Target, the HTH-type transcriptional regulator / antitoxin HigA from Hymenobacter: MTLHTEAEYLAALRQFDELLDTDSGNTAALLPLRDAIHTYEKAQDFHPGPPQTIAGRIEVEMFRRRMKQKELAALLEITPSRLNEVLKGKRQINLDLARRLYQKLQIPADFILDAA

Starting nanobody, numbered sequentially along the chain: QVQLQESGGGLVQAGGSLRLSCAASRSLDSNVFMNWYRQPPGMQRELVATISSSGSISYADSVKGRFTISRDRARNTVYLQMNSLKPEDTGVYYCNAYVYNPERDIFINYWGQGTQVTVSS

The site ran from HigA's N-terminal helices, across its F46–P51 loop, to the helix bearing E59, V60, F63 and R64. The nanobody's CDR2 hydrogen-bonded to target E59, CDR1 lay against target F63, and CDR3 reached from that helix to target F16, D17 and L20. All structures and binding effects here are model predictions, and experiments might show otherwise. Each round made substitutions in the parent, the best nanobody up to that point.

Round 1, S52N+P102Q, left predicted affinity essentially unchanged. In CDR2, N52 preserved the serine's hydrogen bond to target E59, as an amide can, while Q102 in CDR3 rested more closely on target R66. Binder S56 lost its bond to the target L87 backbone, perhaps offsetting the added packing. The starting design remained the parent.

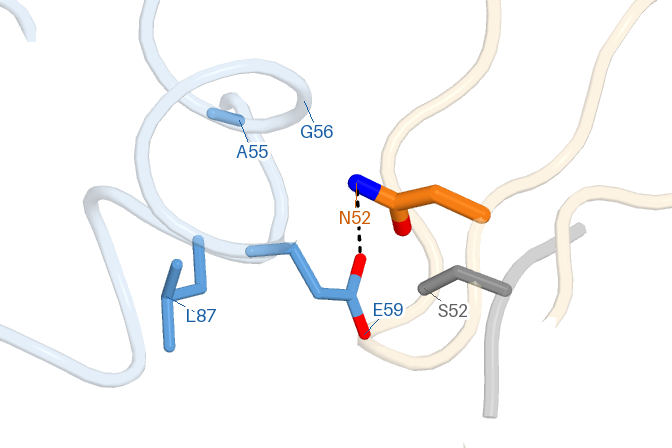
S52N near target A55, G56, E59 and L87, with the old side chain gray, the new one orange and target residues blue. Throughout, dashed lines are the polar contacts of just the one model drawn; the description keeps to bonds found in a majority of the models.

With S56R+Y100S+D105Q in round 2, predicted binding was weaker. R56 only brushed the surface where serine had bonded to the target L87 backbone. S100 still touched target F63 but lacked the tyrosine's reach to R64. A new bond from Q105 to the target R64 backbone apparently did not compensate, and the set was dropped.

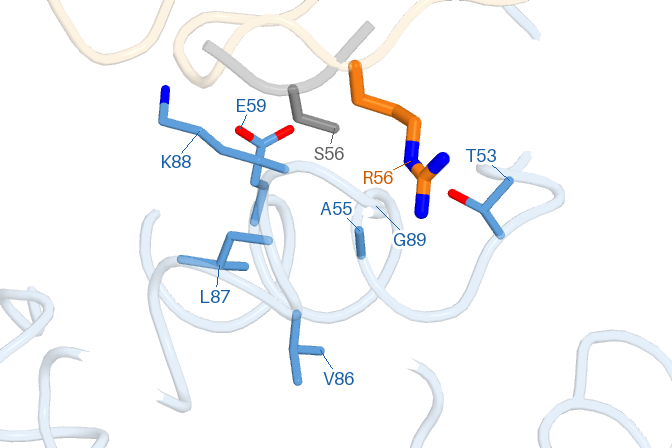
S56R beside target E59 and V86–G89.

Round 3 tried Y98E+R104N, and predicted affinity decreased sharply. The variant could not be placed reliably, so its contacts are unknown. In the parent, Y98 had covered target P48–P50, and R104 had lain along target L20 and S24. A carboxylate is probably a poor substitute for a ring against prolines, though the two substitutions were not separated. Neither was kept.

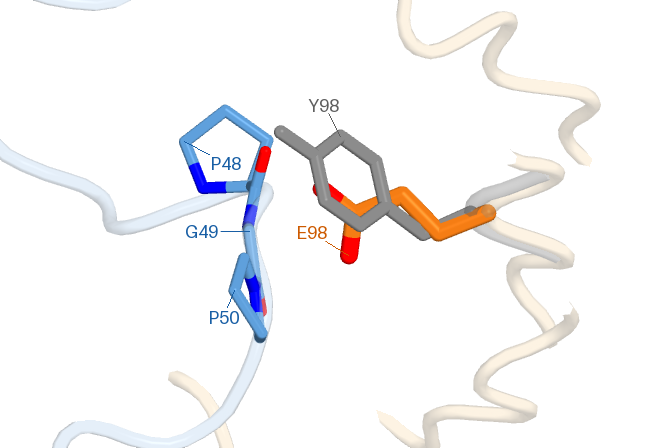
Y98E laid onto the parent's pose, by target P48, G49 and P50.

In round 4, N101Y+I108L increased predicted affinity. Both sit in CDR3. Y101 settled onto target L20, which the asparagine had only grazed, while L108 left L20 for target L13, F16 and D17. Together they plausibly covered more of this largely nonpolar helical face. The variant became the parent.

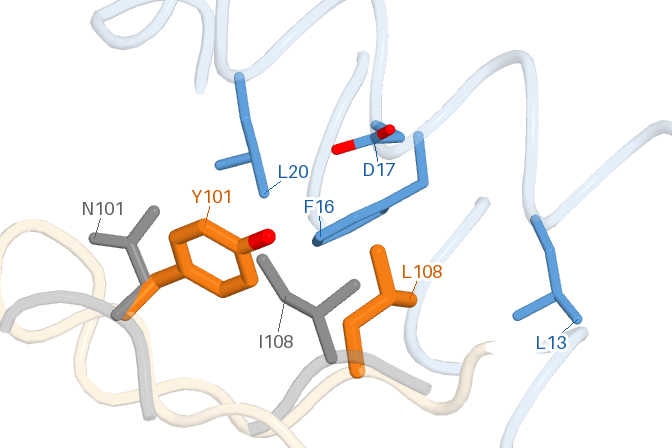
I108L and N101Y against target L13, F16, D17 and L20.

N31L+F107E, in round 5, was predicted to destabilize the complex. L31 in CDR1 drew back from target F63, while neighboring binder V32 gained contact with that helix. E107 bonded through its backbone to target H38 but gave up the phenylalanine's packing on target V60 and F63. Losing that hydrophobic cover may have been the cost, and the pair was set aside.

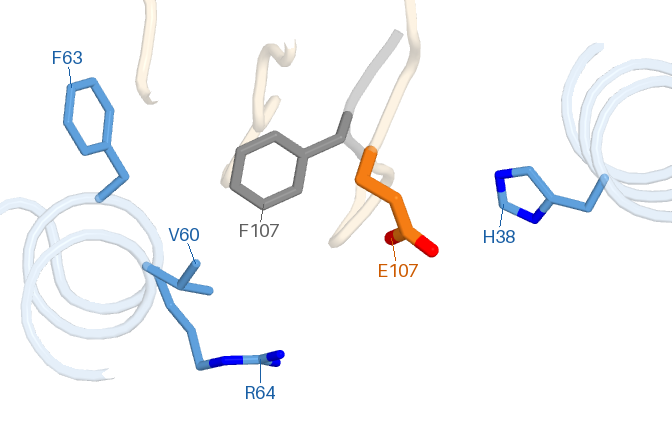
F107E among target H38, V60, F63 and R64.

For round 6, N31L+S58N+R104G, predicted binding was stronger. L31 again eased off target F63 as binder V32 moved onto V60 and F63. N58, replacing a serine with no steady contact, bonded to the target L87 backbone in place of binder S56. G104 gave up the arginine's bond to target S24 and lay lightly against T27 and L31 of the target, perhaps letting CDR3 sit closer. No single substitution can be credited, and all three passed into the new parent.

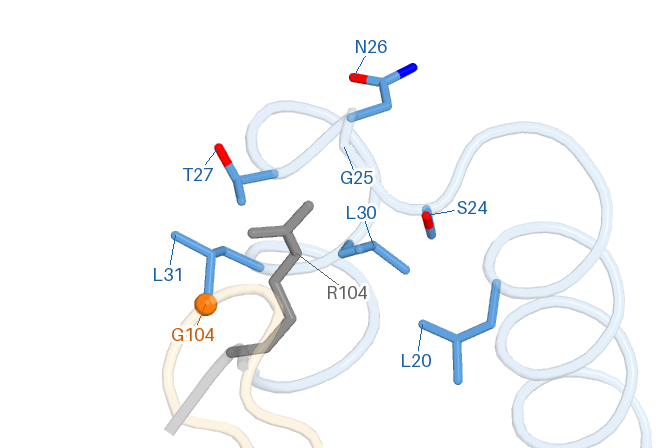
R104G near target L20, S24, T27, L30 and L31.

Round 7 brought S54L+Y98L and lower predicted affinity. L54 packed on target E59 and M62, but leucine has no hydroxyl to bond with the glutamate. L98 made no steady contact where the tyrosine had spanned target G49–P51 and V60. Either loss could explain the result, and the parent stood.

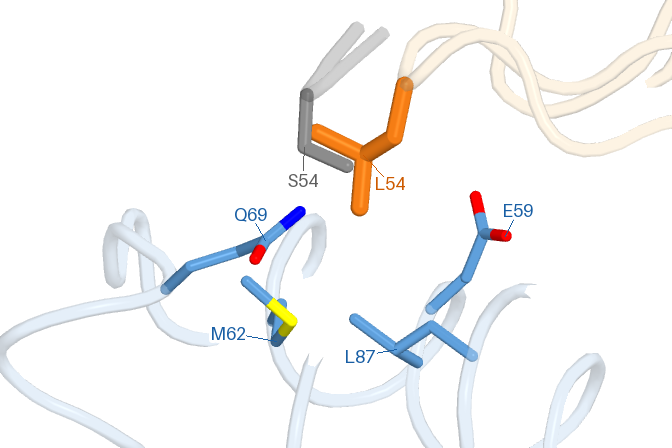
S54L by target E59, M62, Q69 and L87.

S30T+S52T made predicted binding much weaker in round 8. T30 remained at the fringe of target F63, and T52 kept both the bond and the packing with target E59. Binder F33 lost contact with target G56 and E59, but the contacts hardly explain so large a drop. The pair was discarded.

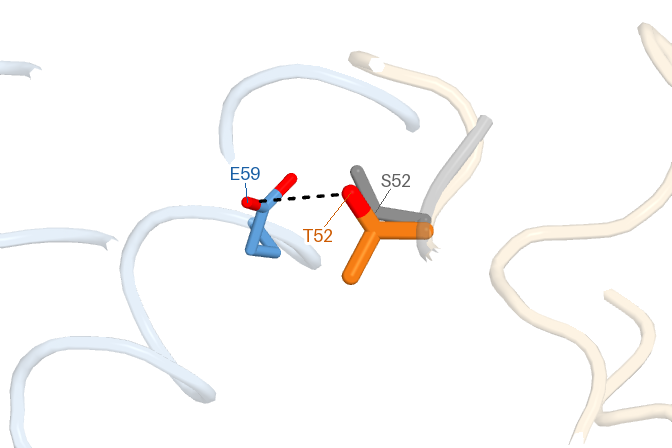
S52T next to target E59.

Round 9, S53G+S54L+F107E, was predicted to destabilize the complex greatly. G53 and L54 bonded to target E59 through their backbones, but the side-chain bonds from binder S54 and S56 disappeared, along with S53's packing on target F63. E107 kept the backbone bond to target H38 and lost the ring's contact with V60 and R64. Polar and nonpolar anchors thus appeared to erode together, and none of the three was retained.

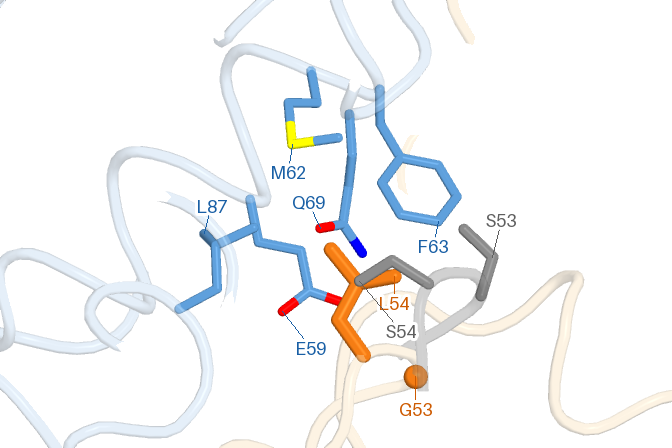
S54L and S53G near target E59, M62 and F63.

After V32W+S52L+D105Q in round 10, predicted affinity was far lower. The bulkier W32 reached only the valine's existing partners, target V60 and F63. L52 touched target P51 and E59 without a hydrogen bond, and neutral Q105 lost the salt bridge that this parent's D105 made with target R64. Removing two interactions with charged residues probably hurt, and the parent was unchanged.

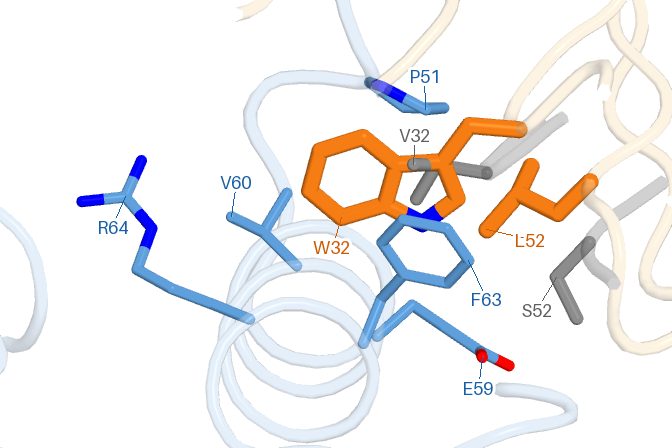
V32W and S52L with target P51, E59, V60, F63 and R64.

Round 11 combined Y100H+D105H+Y110F, and predicted affinity fell steeply. H100 stayed on target F63 and R64 and added a bond to the F63 backbone. H105, however, could not reproduce the salt bridge to target R64, and F110 lacked the hydroxyl that had bonded to target D17. Those two losses seem the likelier causes. The variant went no further.

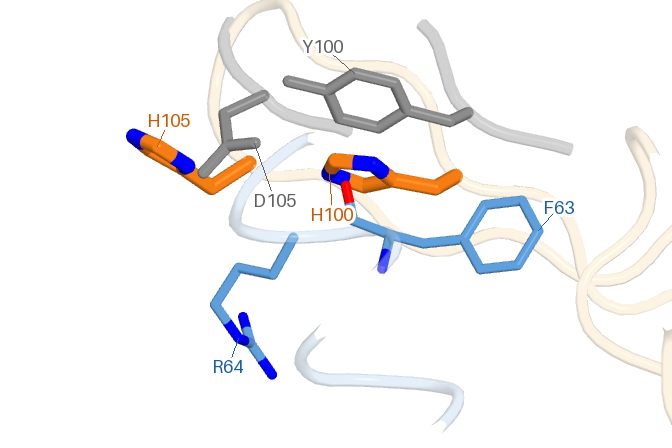
Y100H and D105H at target F63 and R64.

Predicted binding weakened with S52T+S54L in round 12. T52 touched target E59 without bonding to it, L54 packed only on target M62, and binder S56 also lost its bond to E59. With those serine bonds gone, the carboxylate was presumably left short of partners. The parent was retained.

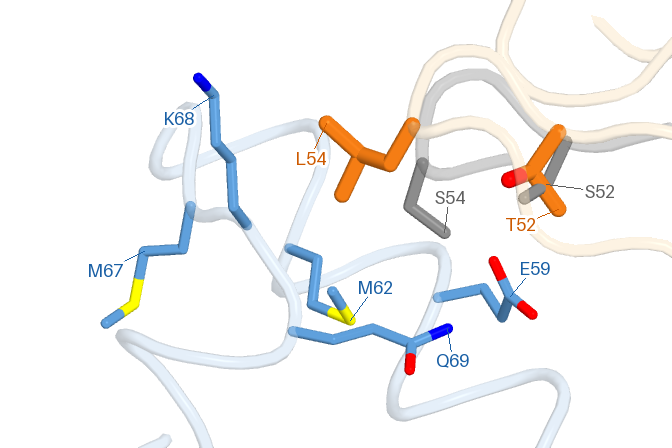
S54L and S52T near target E59, M62 and Q69.

In round 13, S54H+G104M+D105Q gave a large decrease in predicted affinity. H54 kept the bond to target E59 and reached M62, while M104 packed on target T27, L30 and L31. But Q105 again lost hold of target R64, and binder V32 and F33 slipped off target V60. The added packing apparently could not repay those losses, so the set was dropped.

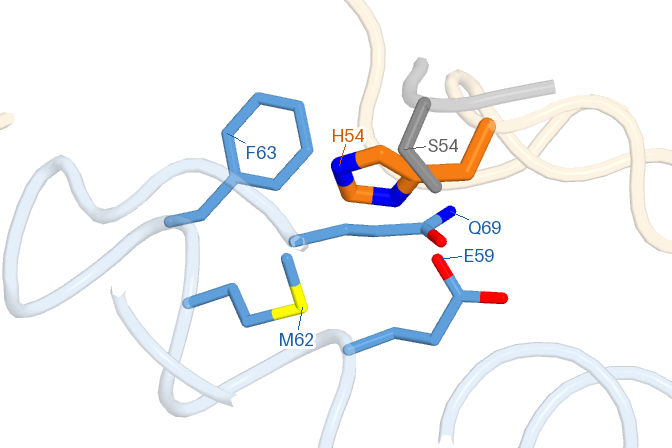
S54H beside target E59, M62, F63 and Q69.

L31Y+N109R followed in round 14, with lower predicted affinity. Y31 was as marginal to target F63 as the leucine had been. Where N109 had rested on target P48, the long arginine skimmed the loop and target E41 without forming a salt bridge. It may have traded a snug contact for diffuse ones, and the pair was not adopted.

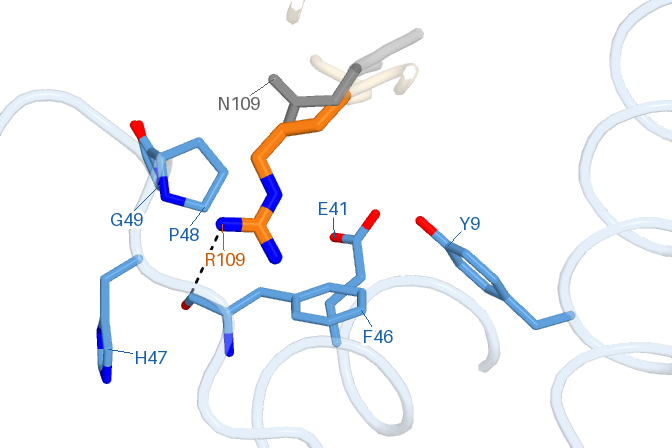
N109R near target Y9, E41 and F46–G49.

Round 15's E103D+Y110P was predicted to destabilize the complex strongly. The shorter D103 kept target S24 but no longer reached L20. P110 touched target L13 and lost the tyrosine's bond and packing with D17; proline may also have strained the backbone at the base of CDR3. New salt bridges from binder R26 to target D17 and D21 did not rescue the variant, which was discarded.

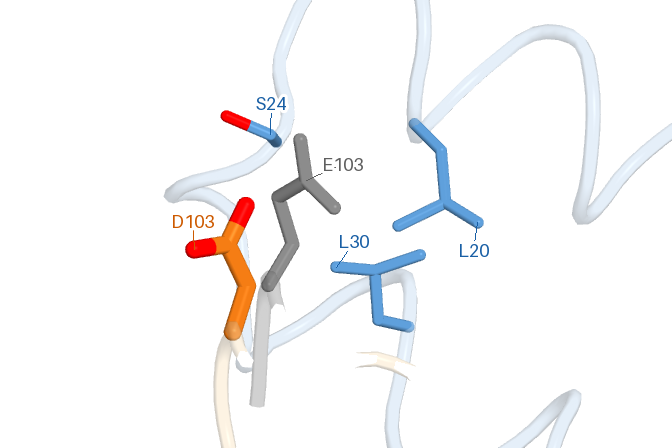
E103D by target L20, S24 and L30.

With Y100M+G104H in round 16, predicted affinity decreased. M100 retained the tyrosine's partners, target F63 and R64, though without an aromatic face. H104 packed on target L30, while adjacent binder E103 came away from target L20 and S24. A side chain at 104 may have nudged this parent's loop out of place. Neither substitution was carried forward.

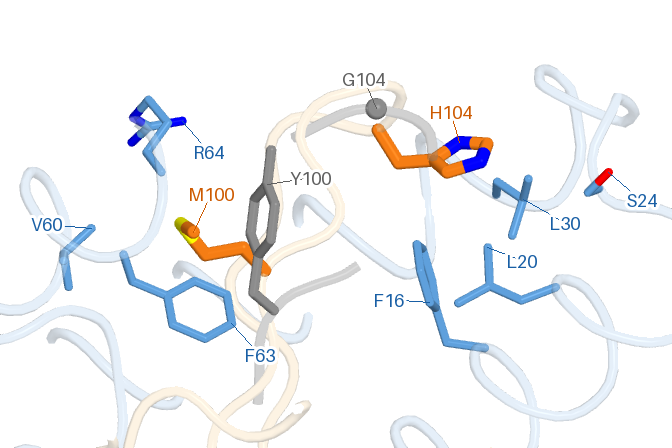
G104H and Y100M with target L20, S24, L30, F63 and R64.

Round 17, L108F+Y110W, produced much weaker predicted binding. F108 added target L13 to the leucine's contacts with F16 and I37, but neighboring binder F107 lost its backbone bond to target H38, possibly through crowding. W110 lay on target D17 without the tyrosine's hydrogen bond. The parent stayed in place.

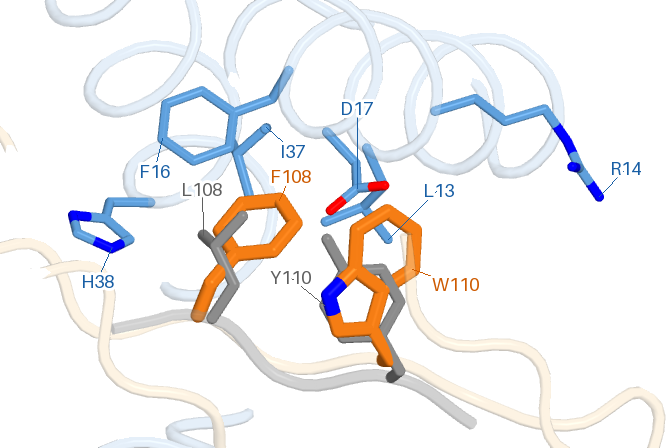
L108F and Y110W against target L13, F16, D17, I37 and H38.

For S52V+S56D+L108P in round 18, predicted affinity was far lower. The nanobody shifted on HigA. V52 could not bond to target E59, and D56, perhaps repelled by that like charge, bonded to target Q52 and T53 instead. P108 exchanged target I37 for L20, while binder V32 and F33 lost part of their packing. This variant was also set aside.

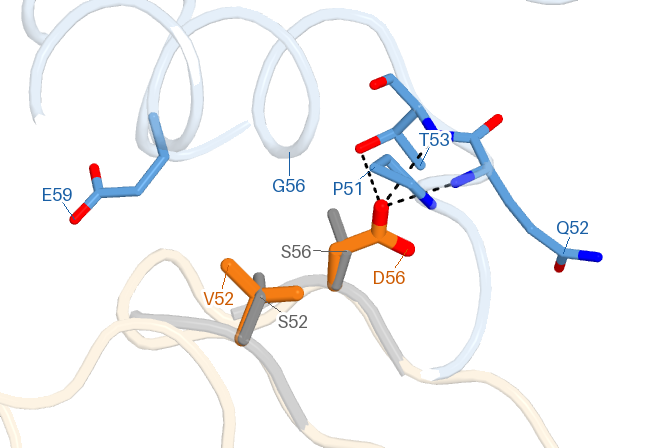
S56D and S52V, with the old binder laid onto the new pose, near target P51–T53, G56 and E59.

The best design overall came from round 6 and carried N31L+S58N+N101Y+R104G+I108L. Its interface was modelled with confidence, and its predicted affinity was far higher than that of the start.

Final nanobody: QVQLQESGGGLVQAGGSLRLSCAASRSLDSLVFMNWYRQPPGMQRELVATISSSGSINYADSVKGRFTISRDRARNTVYLQMNSLKPEDTGVYYCNAYVYYPEGDIFLNYWGQGTQVTVSS

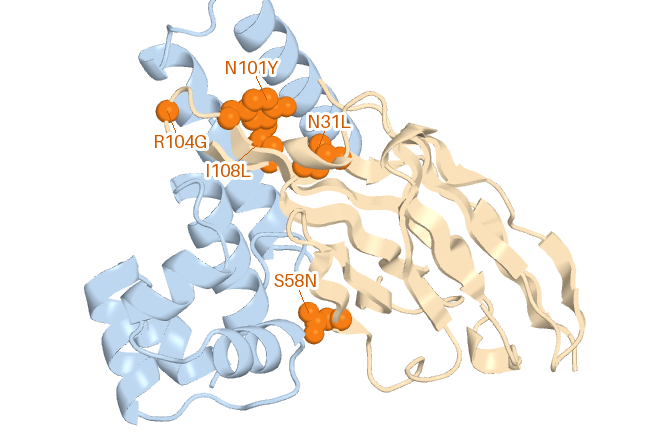
The final complex, with HigA pale blue, the nanobody pale orange and side chains that differ from the start as orange spheres.

Because substitutions always came in groups, the preferences at single positions are inferences. Against HigA's N-terminal helices, the predictions favor broad hydrophobic cover: binder Y101, I106 and L108 over target F16, L20, L30, L31 and I37, with glycine at 104. They also favor aromatic and nonpolar side chains across the proline-rich loop and the following helix, with binder F33 and Y98 over target P51 and V60, and V32, Y100 and F107 along target V60, F63 and R64.

Around that packing, the predictions favor a matched partner for three charged target residues. Target E59 took small hydrogen-bond donors at binder 52, 54 and 56, best supplied by serines, although asparagine at 52 was tolerated in the starting design. Target R64 paired with binder D105, and target D17 with the hydroxyl of binder Y110. At the edge, binder N58 bonded to the target L87 backbone.

The predictions argue against nonpolar or acidic replacements for those CDR2 serines, and against threonine at 52, removing the charge at 105, replacing the aromatic rings at 98, 100, 107 or 110, and putting proline at 108 or 110. Extra bulk at 32, 104 or 108 brought no predicted gain in the combinations tried, even where it touched more of the target.